# Minibinder design against a Hydrogenophaga type III secretion system chaperone

The target is a type III secretion system chaperone from Hydrogenophaga, or possibly one domain of it.

Target sequence: MDADIIEDCLQRAAELSTVWAVVREQNEDGDAWIVVLEDESLLDVEHDPESGRLVLRTKLGQITQADTRAVFNDLLVRCASAFELPRIGMGPEHRYELLASWPIDPMQIDGLTALLNRVTTQARAWRDIVARPLNLDGSPLTCAQPLDTLALKA

Starting binder: MNKKRKFMEFIIKVIEEYEDEDDEELKEAVSPIKEELGKNGFSPEELLEELKNSDDDDEPSDDMEDLFESLMDPFPQLLRFLKRNYRFRR

The predicted pose of the binder on its target:
């Protein structure tokens, strides 16, 4: 897929979404964009030509304390068994990242718009959880808090 | 045009914050943006004031559209820096 066509999809979807700007990266290894969201967070968008998809990534934060990280990881596993969870992975140095993808289809821009809005909402909610995965009394968070954010259709 | 205005305000606030930072990577990322602003007759402070004084419903001037387009090339370097350095995000 031509990068200019993909960029047009992103720009058109961004007009009806929570996006402030779509900025194309100059990258020798492939086509990529940085999407600036209304909460000043950044979303990495990369074309995967093998799958014909856009891959979207945004950072949620880091949990360096092992006990706190265990609580958060347990929450992720319990929420996954109770409902559809956004794809959340843990990378190097215990940095969490939200991932999404969109099968590139210029005839389905509404799907990309919906995805951008959902990623913005989900990333914001999960950043708050990563920053503080416990209640003020030290008890673990429950699935109800993420479920309220994740009530949007898949 | 409110979205482009908000984005520009964000970028300028980041540039203003670096005034006291002794970070060479940040200085290298900001330098091309400051250079382009200067070519178009703006300091970061002047541009921020212009953006804040604009009505959210006003259409941007041709000069502001041209400026935004000229900044598209240098923006990625600063955005990559911000991605690595969470202290400049909220």
């Amino acid at each position: 897929m031509d990068a200019d066509i993909i960029e047009d999809c992103l720009q058109r979807a961004a007009e009806l979404s929570t996006v402030w700007a779509v900025v194309r990266e100059q990258n020798e290894d492939g086509d990529a964009w940085i999407v600036v969201l209304e909460d000043e967070s950044l979303l990495d968008v990369e074309h995967d030509p093998e799958s014909g998809r856009l891959v979207l990534r945004t950072k949620l934060g880091q949990i360096t304390q092992a006990d706190t990280r265990a609580v958060f990881n347990d929450l992720l596993v319990r929420c996954a068994s109770a409902f559809e969870l956004p794809r959340i992975g843990m990378g190097p140095e215990h940095r969490y990242e939200l991932l999404a993808s969109w099968p590139i289809d210029p005839m389905q821009i509404d799907g990309l718009t919906a995805l951008l809005n959902r990623v913005t909402t989900q990333a914001r909610a999960w950043r708050d959880i990563v920053a503080r995965p416990l209640n003020l009394d030290g008890s673990p968070l429950t699935c109800a808090q993420p479920l309220d954010t994740l009530a949007l259709k898949a | 045009m409110n979205k482009k205005r908000k984005f520009m305000e964000f970028i300028i606030k980041v540039i203003e914050e670096y005034e006291d930072e002794d970070d060479e990577e940040l200085k290298e990322a900001v330098s091309p943006i400051k250079e382009e602003l200067g070519k178009n007759g703006f300091s970061p402070e002047e541009l921020l004031e212009e953006l804040k004084n604009s009505d959210d419903d006003d259409e941007p001037s041709d000069d502001m559209e041209d400026l935004f387009e000229s900044l598209m090339d240098p923006f990625p370097q600063l955005l990559r820096f911000l991605k690595r350095n969470y202290r400049f995000r909220r």

All structures and binding effects described here are computed rather than measured.

## Round 1: K6M, F10L, R80Y

In the starting binder, the first reference, K6 and F10 of helix 1 rest against target W20, with F10 also reaching target E40. R80 in helix 4 forms a salt bridge with target E25.

The variant is predicted to be a far worse binder than the reference, with no reliable bound structure. Losing the aromatic ring beside W20 may matter, but the replacements cannot be separated.

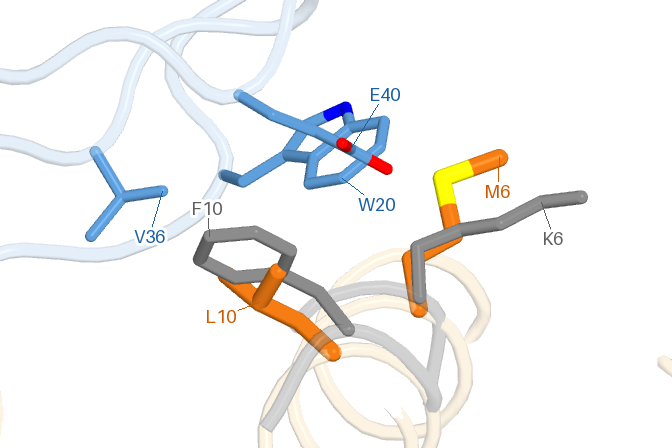
F10L and K6M near target W20, V36 and E40, with old side chains gray, new ones orange and target residues blue. Here and below, any dashes link polar atoms that lie close in one sampled model; the text follows the consensus of the predictions, so the two can differ.

## Round 2: K4L, F75Y, R80Q

Binder K4, in the N-terminal loop, grazes target W20, and F75 in helix 4 grazes target V23. R80 pairs with target E25.

With these replacements, predicted recognition of the target stays about the same, and the reference stands. L4 and Y75 make no lasting contact, while Q80 lies against E25 without a charge pair, suggesting that this salt bridge is dispensable.

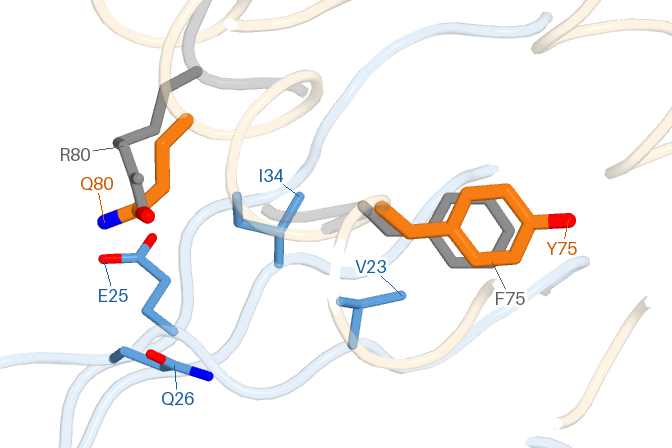
R80Q and F75Y with target V23, E25, Q26 and I34.

## Round 3: F7Q, K83P

Binder F7 in helix 1 covers target A21 and V36. K83 in helix 4 forms salt bridges with target E25 and D44 and leans on L42.

The pair sharply reduces predicted binding, leaving the binder's placement uncertain. Glutamine is polar for a nonpolar patch, while proline removes the charge and may distort the helix. Either could be responsible.

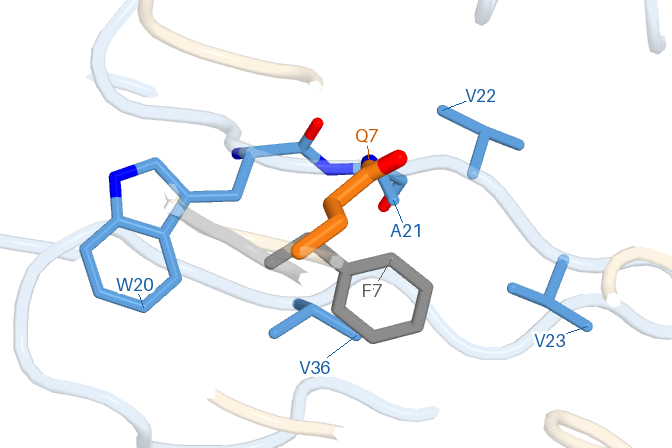
F7Q laid onto the reference pose, near target A21 and V36.

## Round 4: F7H, K83P

Binder F7 again gives up its place on target A21 and V36, and K83 its bridges to target E25 and D44.

This variant is also modelled as a much poorer binder, without a dependable pose. Histidine keeps a ring, though a smaller and more polar one. Since K83P is shared with round 3, the proline alone could explain both results.

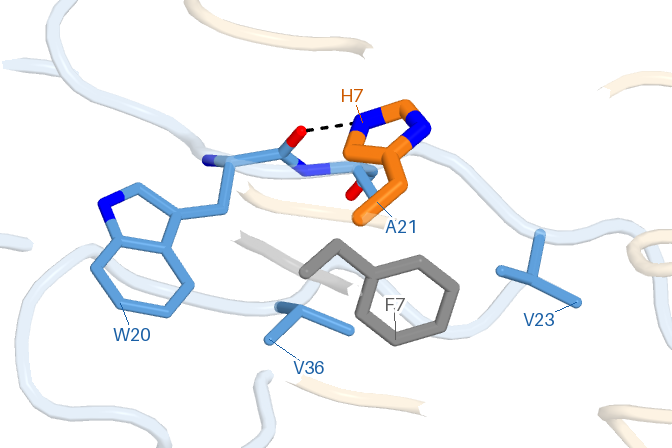
F7H near target W20, A21, V23 and V36.

## Round 5: K6R, R80L

Binder K6 lies along target W20, and R80 bridges to target E25.

Recognition is expected to continue essentially unaltered, so neither replacement is kept. R6 still meets W20, as suits another long cationic side chain beside an aromatic ring. L80 touches E25 and target I34, perhaps offsetting the lost charge pair with nonpolar contact.

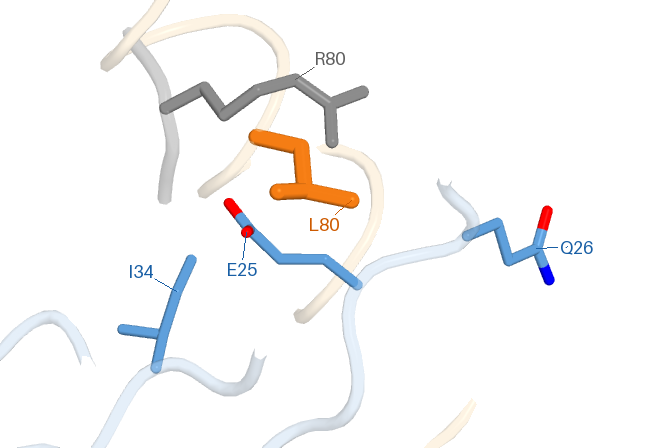
R80L with target E25, Q26 and I34.

## Round 6: K13R, R80D

Binder K13 in helix 1 pairs with target E40, as R80 does with target E25.

The replacements do next to nothing to predicted binding, and the reference remains. R13 preserves the bridge to E40. D80 puts a negative charge near E25 without evident cost, strengthening the inference that the charge at position 80 matters little in this pose.

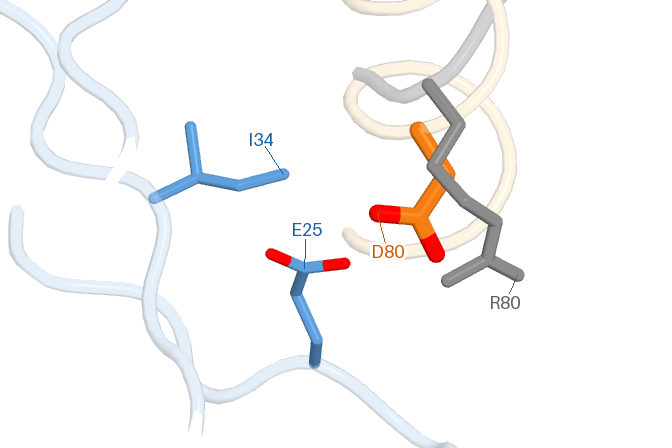
R80D with target E25 and I34.

## Round 7: K3F, P76S, L82M

Binder K3, in the N-terminal loop, hydrogen-bonds to the backbone of target A14, E15, S17 and V19 and touches W20. In helix 4, P76 sits on target V23 and L82 brushes target L42.

The variant is computed to bind far less well than the reference, and no convincing complex emerges. Phenylalanine cannot make lysine's side-chain hydrogen bonds, but the helix 4 replacements could equally be the cause.

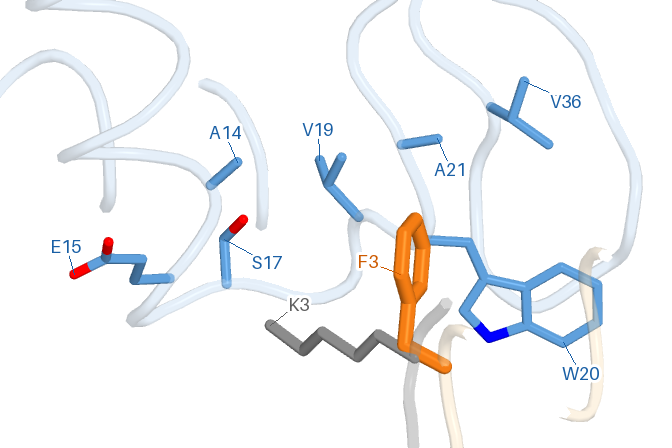
K3F laid onto the reference pose, near target A14, E15, S17, V19 and W20.

## Round 8: P76A, L79F

Binder P76 touches target V23, while L79, a turn further along helix 4, covers the target's strand residues V23, I34 and V36.

Predicted recognition improves, and this variant becomes the reference. A76 only skims V23 and R24. F79 spans I34, V36 and L42, binder F75 settles on V23, and binder R90 gains a salt bridge to target E40. The larger ring may fill the hydrophobic patch better, and alanine may steady the helix, though neither is tested alone.

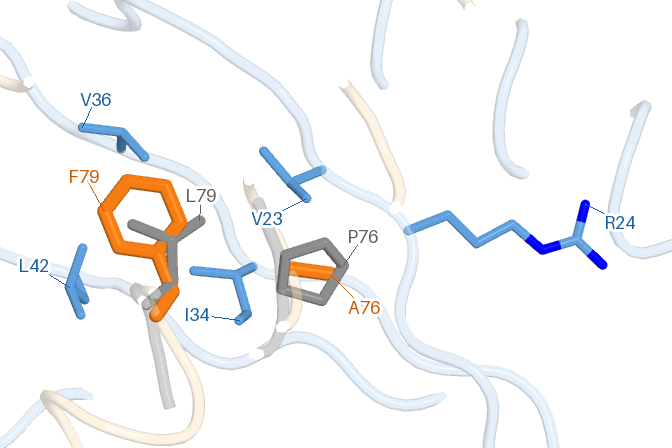
L79F and P76A with target V23, R24, I34, V36 and L42.

## Round 9: K3E, F10H

Binder K3 bonds to the backbone of target A14, S17 and V19. F10 lies against target W20, V36 and E40.

These replacements greatly weaken modelled binding, and no trustworthy pose is found. Glutamate cannot donate hydrogen bonds to backbone carbonyls, and histidine offers less hydrophobic surface than phenylalanine. Either may contribute.

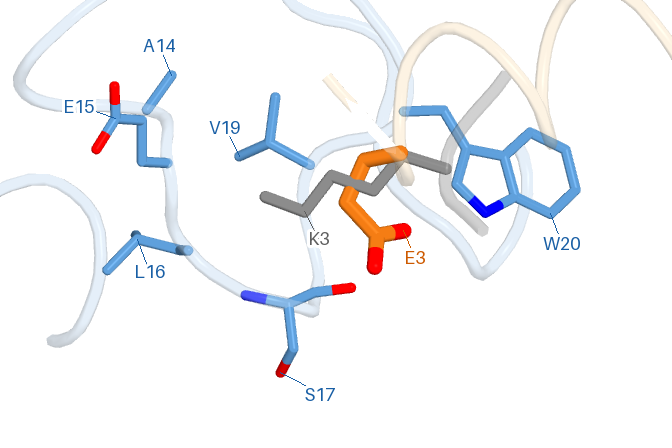
K3E near target A14, S17, V19 and W20.

## Round 10: K3A, F7I

Binder K3 holds the target backbone around S17, and F7 rests on target A21 and V36.

The variant is predicted to be a far weaker binder, again with no settled placement. Alanine cannot reach that backbone, and branched isoleucine may fit poorly where a flat ring lay. Their effects are not separated.

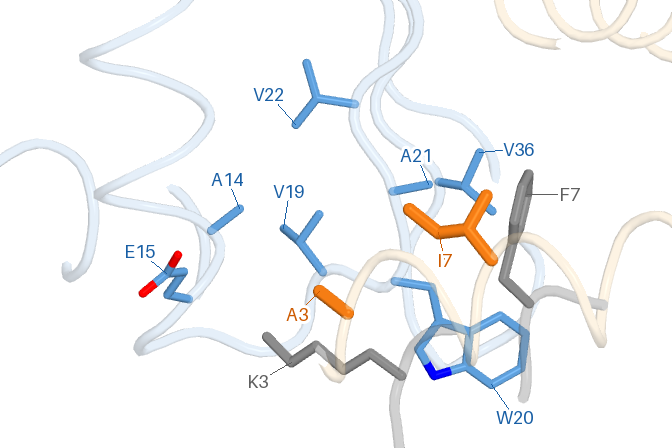
K3A and F7I laid onto the reference pose, near target A14, V19, W20, A21 and V36.

## Round 11: F10R, F75G

Binder F10 contacts target W20, V36 and E40, and F75 covers target V23.

Recognition is expected to deteriorate severely, and the model gives no reliable complex. Although arginine could in principle pair with E40, both aromatic contacts are lost, and glycine may loosen helix 4.

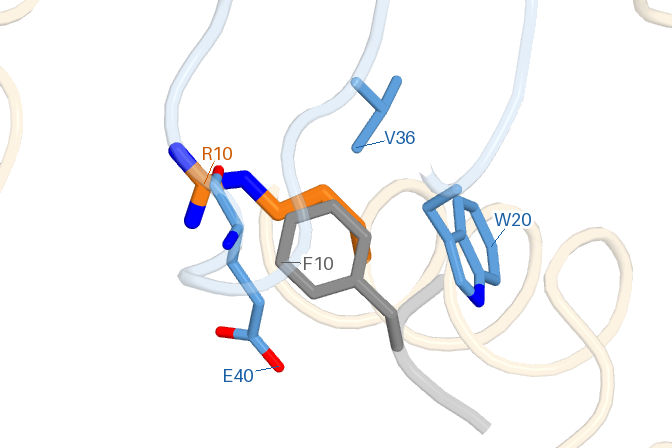
F10R with target W20, V36 and E40.

## Round 12: K3Q, E49A

Binder K3 bonds to the backbone of target A14, S17 and V19. E49 in helix 3 has no persistent contact with the target.

The pair improves predicted binding and is carried forward as the new reference. Q3 gives up the backbone bonds and lies against target W20, while A49 remains off the interface. The contacts do not explain the gain, but they suggest that lysine at position 3 is not essential.

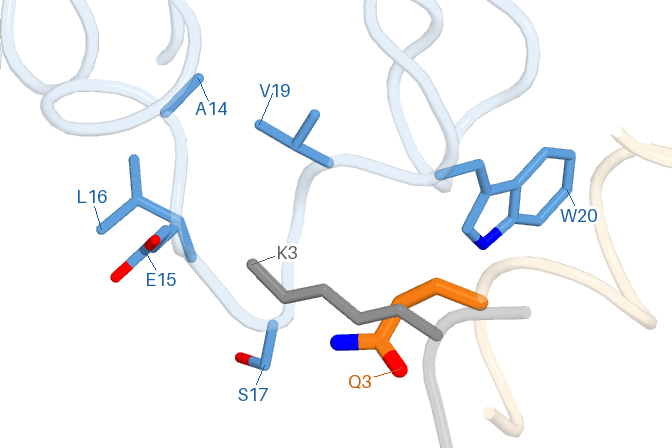
K3Q with target A14, S17, V19 and W20.

## Round 13: M64L, K83E

In helix 4, binder M64 makes no regular target contact, whereas K83 bridges to target E25 and D44.

The variant is modelled as a far worse binder than the reference. L64 stays clear of the target. E83 touches target K59 but sits near the like charge of D44, and binder R80 takes over pairing with D44. Helix 1 also loses contacts. Charge reversal at this acidic site is the likeliest cause, although M64L could affect the fold.

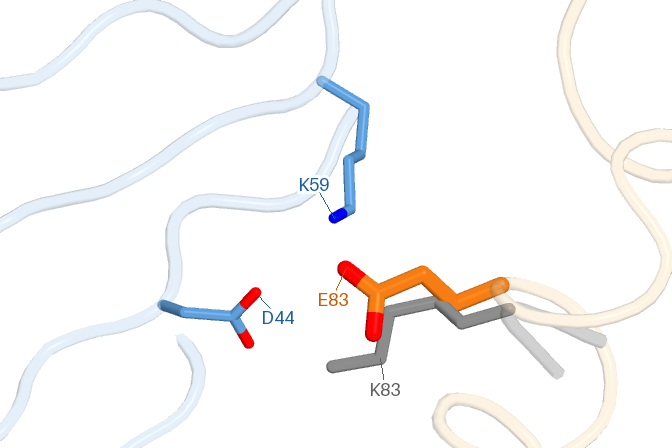
K83E near target D44 and K59, with the old binder laid onto the new pose.

## Round 14: Q3K, M72E, F75I

Binder Q3 touches target W20. In helix 4, M72 rests on target V23, and F75 spreads over V23, I34 and V36.

Predicted recognition deteriorates, so the reference stays. The pose shifts and K3 regains its backbone bonds, but E72 leaves the target and I75 hardly reaches V23. Reduced hydrophobic cover may outweigh the restored bonds.

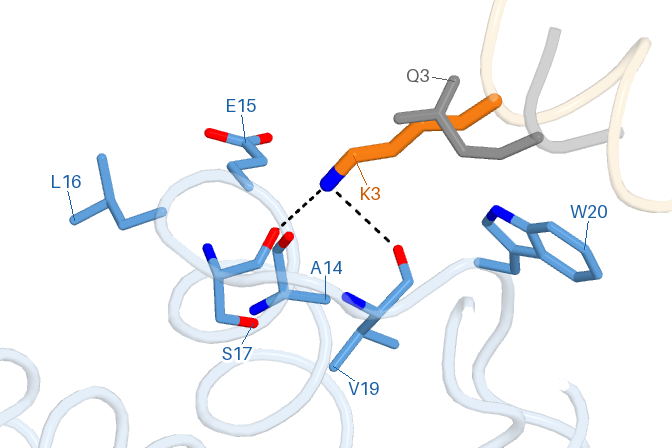
Q3K with target A14, S17, V19 and W20.

## Round 15: K6Y, F79I

Binder K6 lies against target W20, and F79 now rests on target L42.

The replacements strongly reduce computed binding. In a shifted pose, Y6 still touches W20 and I79 covers target V23, I34 and V36. However, binder Q3 loses W20, and F7 loses target A21 and V23. The bulky tyrosine may displace helix 1, though its effect is not isolated.

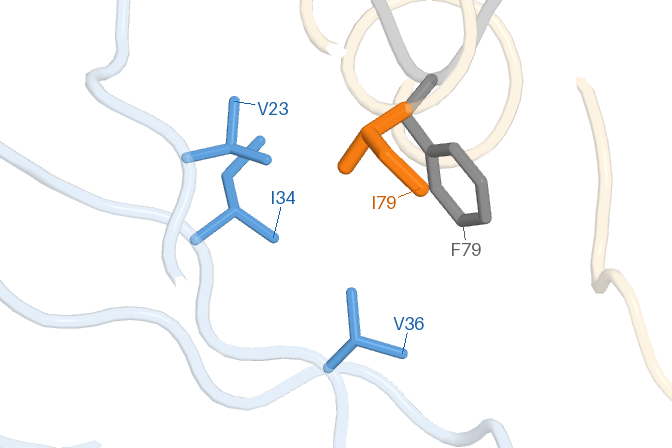
F79I near target V23, I34 and V36, with the old binder laid onto the new pose.

## Round 16: Q3I, F75I, F79I

Binder Q3 contacts target W20, F75 covers target V23, I34 and V36, and F79 sits on target L42.

The variant is predicted to be a better binder and becomes the reference. The pose shifts: I3 and I75 have no stable contacts, and I79 takes over V23, I34 and V36. Binder F7 gains W20, and R80 hydrogen-bonds to the backbone of target R24. F75I and F79I each appeared in a poorer variant, so their value probably depends on context, with I79 perhaps filling the space F75 vacates.

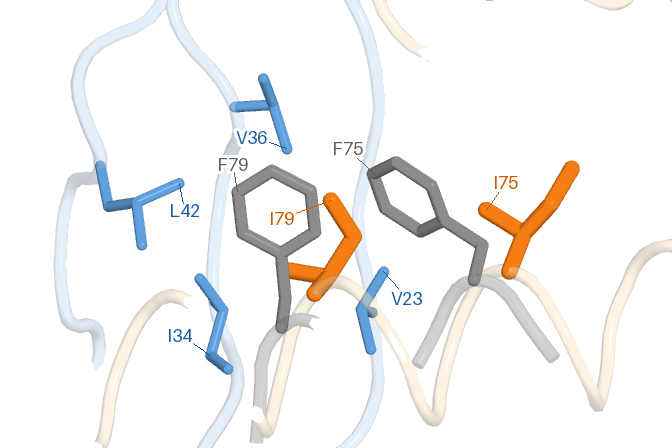
F79I and F75I near target V23, I34, V36 and L42, with the old binder laid onto the new pose.

## Final design

The round 16 variant is the best overall, with a confidently modelled interface and far better predicted binding than the start. It carries K3I, E49A, F75I, P76A and L79I.

Final binder: MNIKRKFMEFIIKVIEEYEDEDDEELKEAVSPIKEELGKNGFSPEELLAELKNSDDDDEPSDDMEDLFESLMDPIAQLIRFLKRNYRFRR

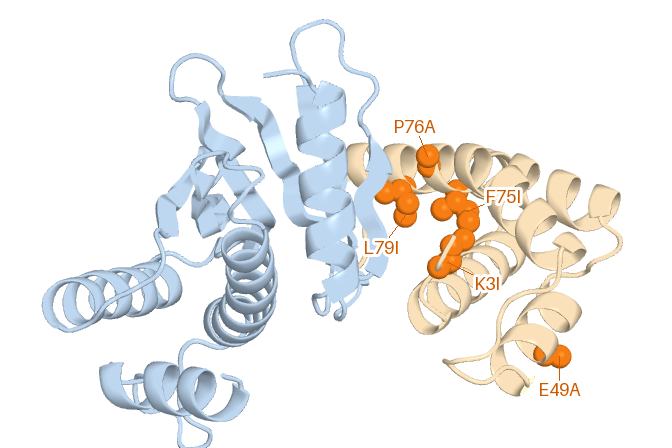
The final complex, with the target pale blue, the binder pale orange and side chains that differ from the start as orange spheres.

## What the predictions favor

The predictions favor hydrophobic cover of the target's strands. Binder F7 and F10 supply aromatic rings around target W20, A21 and V36. Position 79 needs a nonpolar side chain, finally isoleucine, over target V23, I34 and V36, chosen together with position 75. Binder F88 adds contact with target E40, S41 and L42.

Positive side chains suit the edges: binder K83 against target E25 and D44, lysine or arginine at 13 against target E40, and either at 6 beside target W20. In the final design, binder K4 supplies the hydrogen bonds to the backbone of target A14, S17 and V19 that K3 once made. Position 80 tolerates varied chemistry in the starting pose.

The models argue against replacing F7 or F10, placing glutamate or proline at 83, and stripping hydrophobic side chains from helix 4 without compensation. Each of these warnings rests on replacements made in combination.